The target is an M15 family metallopeptidase from Sphingobacterium.

Target sequence: MDKRLNFADKVSLERINKLHPILRNEVKELYLDINFALPKGIRLRISQGLRTISEQDALYAQGRTTKGKIVTQSIGGKSYHNYGLAFDFVLIYDLDGNGTFESVKWDENKYWMQVVNHFKKNGFKWGGDWRFKDSPHFEKTFGVTIQQALNRMKAGDVIYDNKTTYININKI

Starting binder sequence: QELSLAELFRIMLNRARDWLDAFKDRYSDDDDDDSDDDFDANAEDAAIYEAASEYYKRLLAILVALEDQQ

The predicted pose of the binder on its target:
Amino acid sequence: MDKRLNFADKVSLERINKLHPILRNEVKELYLDINFALPKGIRLRISQGLRTISEQDALYAQGRTTKGKIVTQSIGGKSYHNYGLAFDFVLIYDLDGNGTFESVKWDENKYWMQVVNHFKKNGFKWGGDWRFKDSPHFEKTFGVTIQQALNRMKAGDVIYDNKTTYININKI
Amino acid sequence: QELSLAELFRIMLNRARDWLDAFKDRYSDDDDDDSDDDFDANAEDAAIYEAASEYYKRLLAILVALEDQQ
């Protein structure tokens, strides 16, 4: 039994399992390692992972269906989240010691930076380094641009896994 | 069909995420412009991005609390 699983957040493991097949095993190992190393009372939550274009359109339509036209312009395909090549994280805290982790803290403190350094060391790009800072965001893209990813999706250059469509990423 | 509170916040969160990603995509210049001219995004654009980013963070904190109660 992997003892790291006793500290793992079920929601996070589910989101990791939906990432692109090329990435999910690596992210799971990195997640398990760093989450296990955090103090009791602090847990790593994968707050967003894959968001397919169809999921986005379906959720958007739920709040806007009326007698009028549904205003659902497809804006999907412009995020690495749409291809399972990005995820967001937060740190959640059990501040009162009651065993629930209901508090989020956004400061880039020691623990936040431990997570960041762990993923960056393994080739992930962190959104906190960007001009338009995105401090929860990580991505690993294997040299595929957003436009290339969109083109592959449209051309059917894809793989199917777990009832989900992912772009085909050929290692060179 | 009625939406749960968590579903409503998820919809709002997804919209905020999409806006943030689309905003950053406008400043992605790998294809046709290698200039740093996109740092010319004016102070208004930077302030709008920061406000949207803070809005996203607030939504996410609410959703985490709701997920923890399931």
């Amino acid at each position: 039994m992997d003892k790291r699983l006793n500290f793992a957040d079920k929601v996070s493991l589910e989101r990791i399992n939906k990432l692109h097949p090329i990435l999910r095993n690596e992210v799971k190992e990195l997640y398990l390692d760093i989450n296990f190393a955090l103090p009791k009372g602090i847990r790593l939550r994968i707050s967003q992972g894959l968001r397919t274009i169809s999921e986005q359109d379906a959720l958007y339509a739920q709040g806007r269906t009326t007698k009028g036209k549904i205003v659902t312009q497809s804006i999907g395909g412009k995020s690495y989240h749409n291809y399972g090549l990005a995820f967001d994280f937060v740190l959640i805290y059990d501040l009162d010691g009651n065993g629930t982790f209901e508090s989020v803290k956004w400061d880039e403190n020691k623990y936040w930076m431990q997570v960041v350094n762990h993923f960056k060391k393994n080739g992930f790009k962190w959104g906190g380094d960007w001009r338009f800072k995105d401090s929860p965001h990580f991505e690993k893209t294997f040299g595929v641009t957003i436009q290339q990813a969109l083109n592959r999706m449209k051309a059917g250059d894809v793989i199917y896994d777990n009832k989900t469509t992912y772009i085909n990423i050929n290692k060179i | 069909q009625e939406l749960s509170l968590a579903e409503l916040f998820r919809i709002m969160l997804n919209r905020a995420r999409d806006w943030l990603d689309a905003f950053k995509d406008r400043y992605s210049d790998d294809d046709d412009d290698d200039s740093d001219d996109d740092f010319d995004a004016n102070a208004e654009d930077a302030a709008i991005y920061e406000a949207a980013s803070e809005y996203y963070k607030r939504l996410l904190a609410i959703l985490v609390a709701l997920e923890d109660q399931q």

Every structure and every effect on binding described here comes from computation, not from experiment.

## Mutant 1: L3V+D18N

Honestly, the L3V+D18N mutant looks like a wash in the predictions. Binder position 3, in a loop, has no lasting contact with the target as either leucine or valine. In helix 1, N18 gives up the salt bridge that D18 makes with target R51, keeps the hydrogen bond to target Q56 and adds one to the backbone of target I75. Some helix 2 packing also slips. Gains and losses may simply cancel, and the starting design remains the running best.

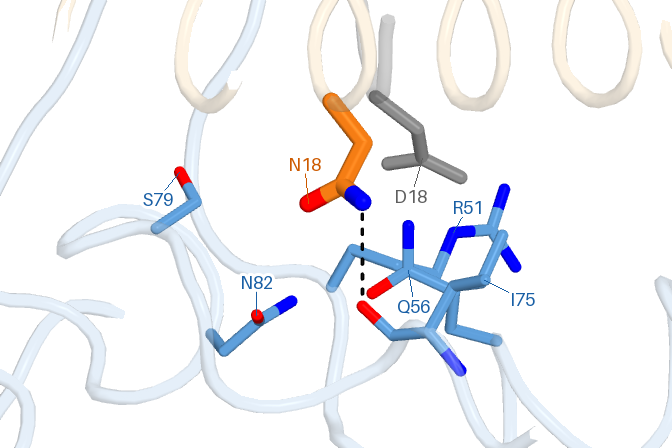
D18N is shown with target R51, Q56, I75, S79 and N82, with the old side chain gray, the new one orange and the target's residues blue. Throughout, dashed lines are the polar contacts of just the one model drawn; the discussion ignores those that don't recur across predictions.

## Mutant 2: D68E

Once D68E is made, the binder is predicted to grip the target more tightly than the running best does. D68, in helix 2, only rests against target F101. E68 keeps that contact, forms a salt bridge with target R45, hydrogen-bonds to the F101 backbone and touches target E102. The charge is unchanged, so the extra methylene probably brings the carboxylate within reach of these partners. Although binder L60 loses touch with target V90, D68E is carried forward.

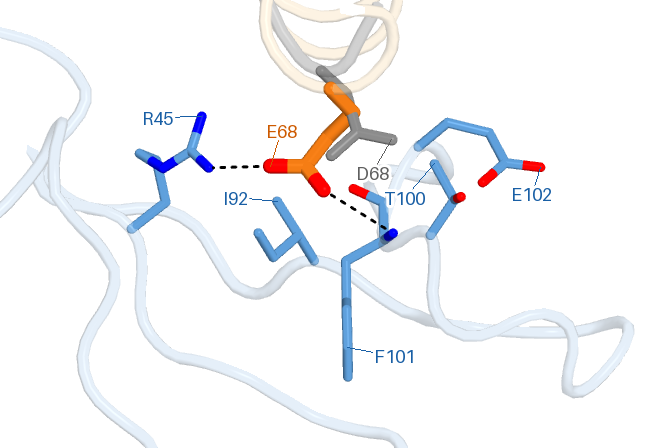
D68E is shown with target R45, I92, T100, F101 and E102.

## Mutant 3: R15N

Per the model, R15N probably boosts affinity for the target. The binder's R15, in helix 1, has no stable partner. N15 sits against target T72 and hydrogen-bonds to it and to the backbone of target V71. Its neighbors engage too: binder I11 meets V71, N14 hydrogen-bonds to target R51, and D18 touches target S74. A short, neutral amide seems to suit this target loop better than a long cation does. R15N joins the running best.

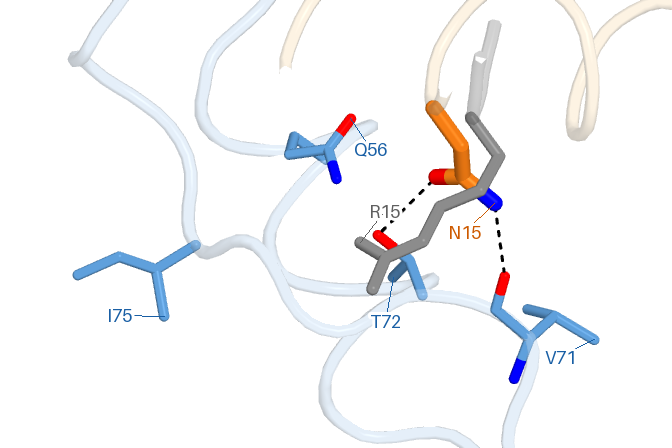
R15N is shown with target Q56, V71, T72 and I75.

## Mutant 4: Y27L

Honestly, the Y27L mutant looks like a step backward for predicted binding. Either side chain at this binder loop position touches target F132. With leucine, however, binder F23 loses its own contact with F132, and binder K24 no longer lies against target D134. The tyrosine ring may help organize an aromatic cluster around F132 in a way that leucine cannot. Y27 stays.

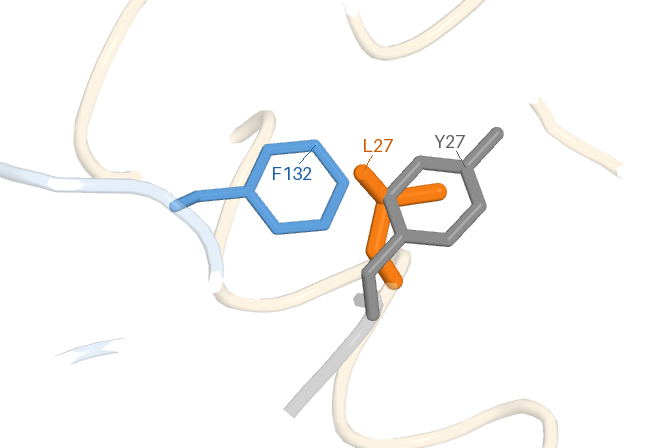
Y27L is shown with target F132.

## Mutant 5: A46Y

With A46Y, the binder is expected to hold the target about as tightly as the running best does. A46, in helix 2, only grazes target F132. The tyrosine lies against both F132 and target R131 and hydrogen-bonds to the latter. These added contacts bring no clear computed gain, and the structure does not show why. The mutation is not kept.

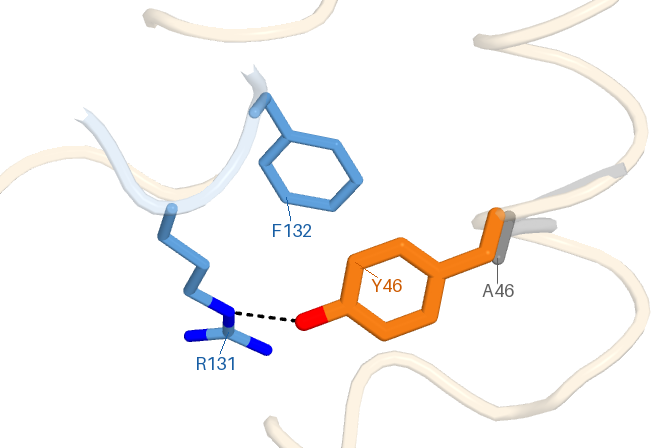
A46Y is shown with target R131 and F132.

## Mutant 6: I11M+N14Y

Per the model, I11M+N14Y probably lowers affinity. Both positions are in binder helix 1. I11 touches target L59 and V71, whereas M11 retains only L59. Y14 lies against target R51 and L59 but lacks the hydrogen bonds that N14 makes to target Q48 and R51. Binder R17 gains contact with Q48, while D18 parts from target S74. Trading polar bonds for bulk could be the cost, but the effects of the two mutations cannot be separated. Neither is kept.

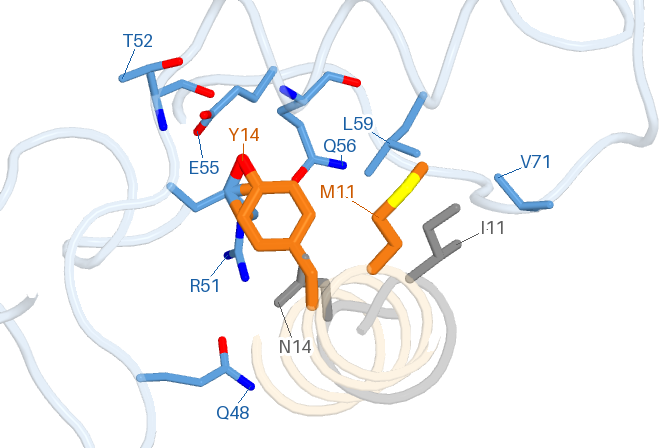
I11M+N14Y is shown with target Q48, R51, T52, E55, Q56, L59 and V71.

## Mutant 7: R17M

The R17M mutant looks like a setback in the model. R17, in binder helix 1, rests against target H81 and forms salt bridges with target D88 and D134. Methionine fits against target Q48, R51 and H81 but has no charge to offer the aspartates. Binder K24 and Y49 also lose contacts with target F132, as does L60 with target V90. This acidic spot appears to need a positive partner, and R17 stays.

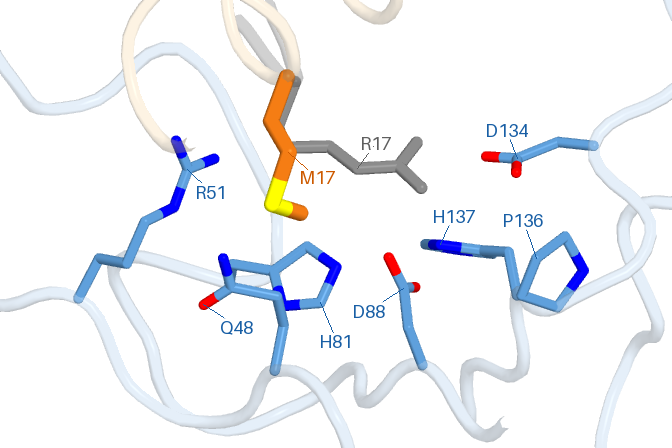
R17M is shown with target Q48, R51, H81, D88, D134, P136 and H137.

## Mutant 8: D18R

Once D18R is made, the predicted grip is looser than that of the running best. Binder D18 touches target S74, while R18 lies against target Q56 instead. Nearby, binder I11 and N15 lose their contacts with target V71, and N14 loses its hydrogen bond to target R51. Neutral asparagine seemed tolerable here, so a long, positive side chain near R51 may be what unsettles this stretch of helix 1. The mutation is dropped.

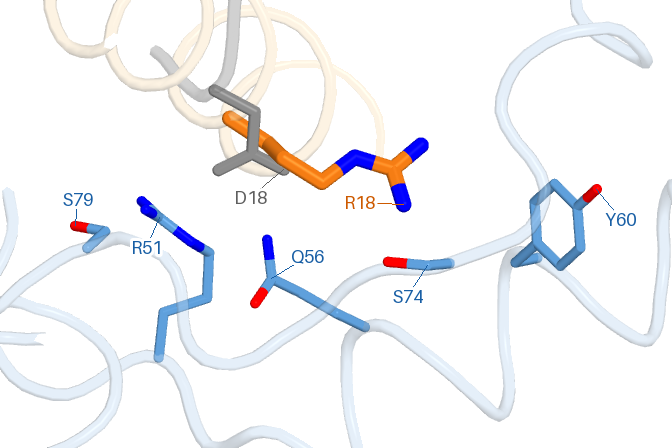
D18R is shown with target R51, Q56, Y60, S74 and S79.

## Mutant 9: K57D+A61M

Per the model, K57D+A61M probably lowers affinity by a large margin. In the running best, these helix 2 residues lie against hydrophobic side chains, K57 against target W106 and A61 against target V104. The mutant cannot be placed on the target with confidence, so its contacts are unknown. Aspartate may be too short and polar to cover the tryptophan, or methionine may fit poorly, but neither is tested alone. Both are discarded.

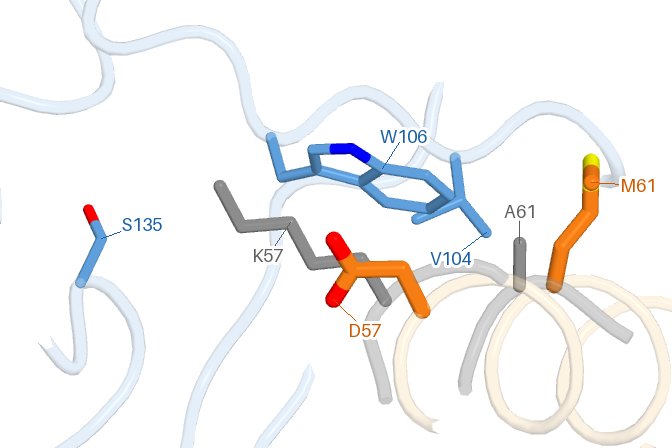
K57D+A61M is shown with target V104, W106 and S135.

## Mutant 10: R10L

Honestly, the R10L mutant looks like a step backward in the calculation. Binder R10, in helix 1, sits close to the target's R15, a like charge. Leucine removes that apparent repulsion and makes no lasting contact of its own. The contacts do not explain the loss, and R10 is retained.

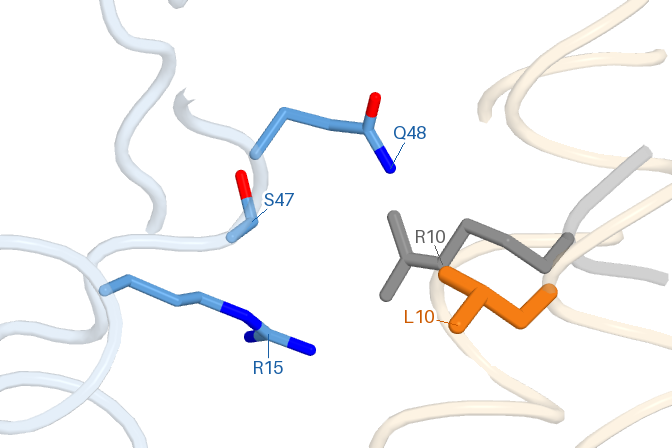
R10L is shown with target R15, S47 and Q48.

## Mutant 11: A61E

With A61E in place, the binder is expected to grip more tightly than the running best does. Binder A61 touches only target V104. Glutamate keeps that contact, extends to target W106 and hydrogen-bonds to it. Its methylenes probably cover the nonpolar surface while its carboxylate accepts a bond from the indole NH. Binder K24 lies less closely against target D134, but A61E is carried forward. Position 61 evidently has room for more than alanine, so size alone there is unlikely to explain mutant 9.

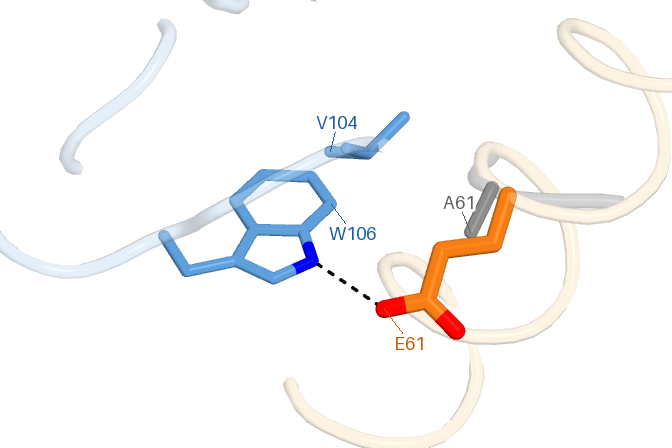
A61E is shown with target V104 and W106.

## Mutant 12: Y49R

Per the model, Y49R probably weakens binding. Y49, in binder helix 2, lies against target F132 and K133 and hydrogen-bonds to the backbone of both. Arginine keeps the hydrogen bonds but loses the packing against K133. Binder F23 and K24 also leave F132, and K24 swaps its salt bridge from target D134 to target E139. As at position 27, the ring seems to support the arrangement around F132. Y49 stays.

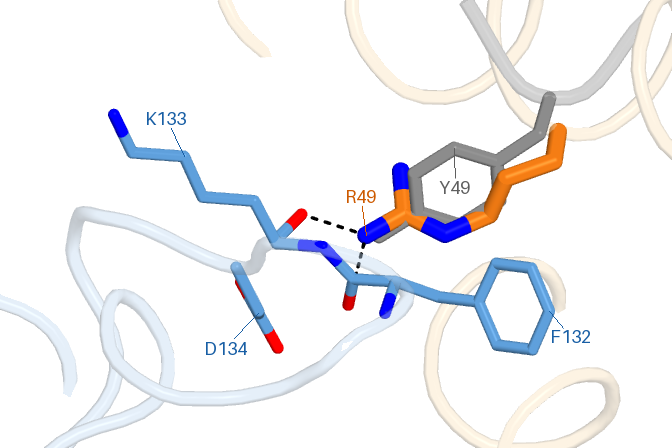
Y49R is shown with target F132, K133 and D134.

## Mutant 13: D31E

The D31E mutant looks like a wash for predicted binding. Neither aspartate nor glutamate at this binder loop position holds a contact with the target, and the only change elsewhere is that binder K24 settles against target D134. Lengthening an acid probably matters little when no partner is within reach. The running best is unchanged.

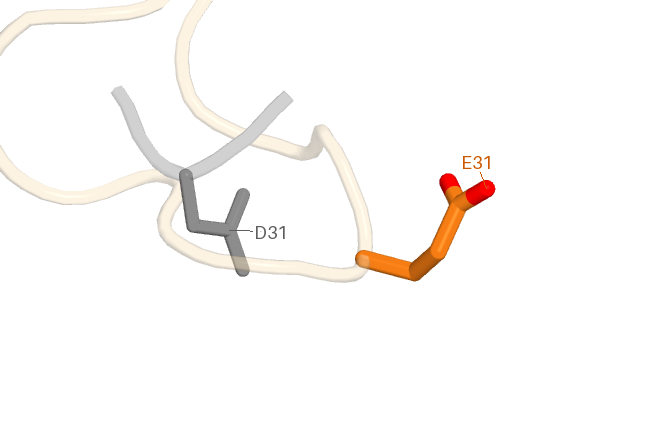
D31E is shown with the old binder laid onto the new pose and no target residue near enough to draw.

## Mutant 14: Y27E+Y56W

Once Y27E+Y56W is made, the modelled binder holds the target more loosely than the running best does. In the binder loop, E27 still touches target F132 and adds a salt bridge with target R131. In helix 2, W56 keeps the hydrogen bond that Y56 makes to target Q48 and reaches target W106 and P136, but loses the bond to target D88. Binder R17 and V64 part from target H81 and I92, respectively. Losing the ring at 27, the hydroxyl at 56, or both could be responsible. Both tyrosines stay.

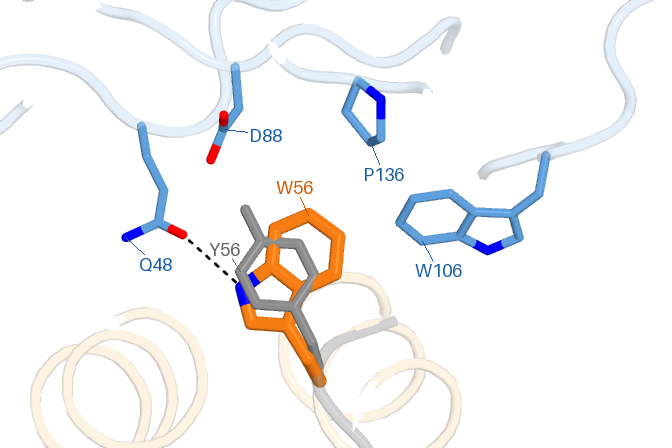
Y56W is shown with target Q48, D88, W106 and P136.

## Mutant 15: D18M+Q69R

Per the model, D18M+Q69R probably raises affinity. In helix 1, M18 gives up the aspartate's salt bridge with target R51 and instead nestles against R51, Q56 and S79 of the target. In helix 2, Q69 has no stable partner, whereas R69 forms a salt bridge with target E102. Binder L13 gains a backbone hydrogen bond to target Q48 and A22 meets target K78, while N14 and Y56 lose their bonds to Q48. Uncharged packing at 18 and the new charge pair are both plausible contributors, and neither can be credited alone. Both mutations are carried forward.

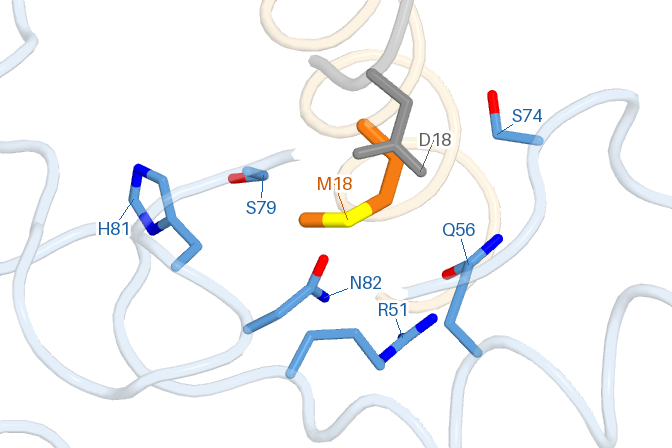
D18M is shown with target R51, Q56, S74, S79, H81 and N82.

## The final design

The best design overall is mutant 15, which carries R15N+D18M+A61E+D68E+Q69R. It is predicted to bind far better than the starting design, with a confidently modelled interface.

Final binder sequence: QELSLAELFRIMLNNARMWLDAFKDRYSDDDDDDSDDDFDANAEDAAIYEAASEYYKRLLEILVALEERQ

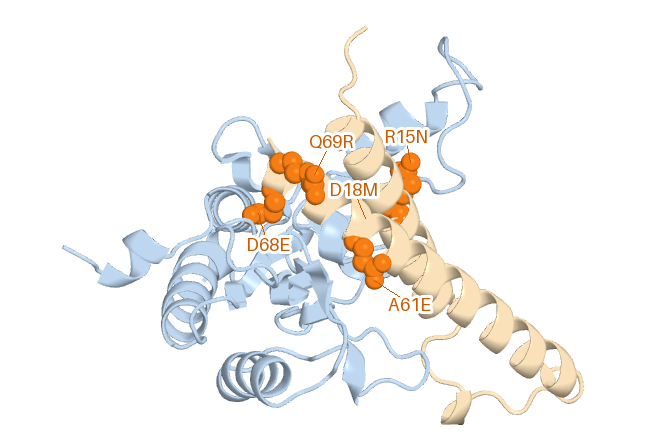
The whole final complex is shown with the target pale blue, the binder pale orange and the side chains that differ from the start as orange spheres.

## What this target wants from a binder

Along binder helix 1, the predictions favor arginine at 17 to pair with target D88 and D134, and a short amide at 15 to hydrogen-bond with target V71 and T72. Position 18 tolerates an uncharged side chain beside target R51, with methionine in the best design. Arginine at 10 is preferred over leucine for reasons that remain unclear.

Around target F132, the predictions favor keeping the binder's aromatic cluster of F23, Y27 and Y49, with K24 paired to target D134.

Along helix 2, the favored design retains Y56 to bond with target D88, and K57, L60 and V64 to cover the hydrophobic surface of target V90, I92, V104 and W106. Glutamate suits both position 61, where it reaches target W106, and position 68, where it joins binder E67 in pairing with target R45. Arginine at 69 complements target E102, though it is only tested alongside M18.

The predictions argue against methionine at 17, arginine at 18, and the nonaromatic replacements tried at 27 and 49. They also disfavor the pairs I11M+N14Y, Y27E+Y56W and especially K57D+A61M. Conservative changes at loop positions away from the target appear to offer little, as does extra bulk at 46.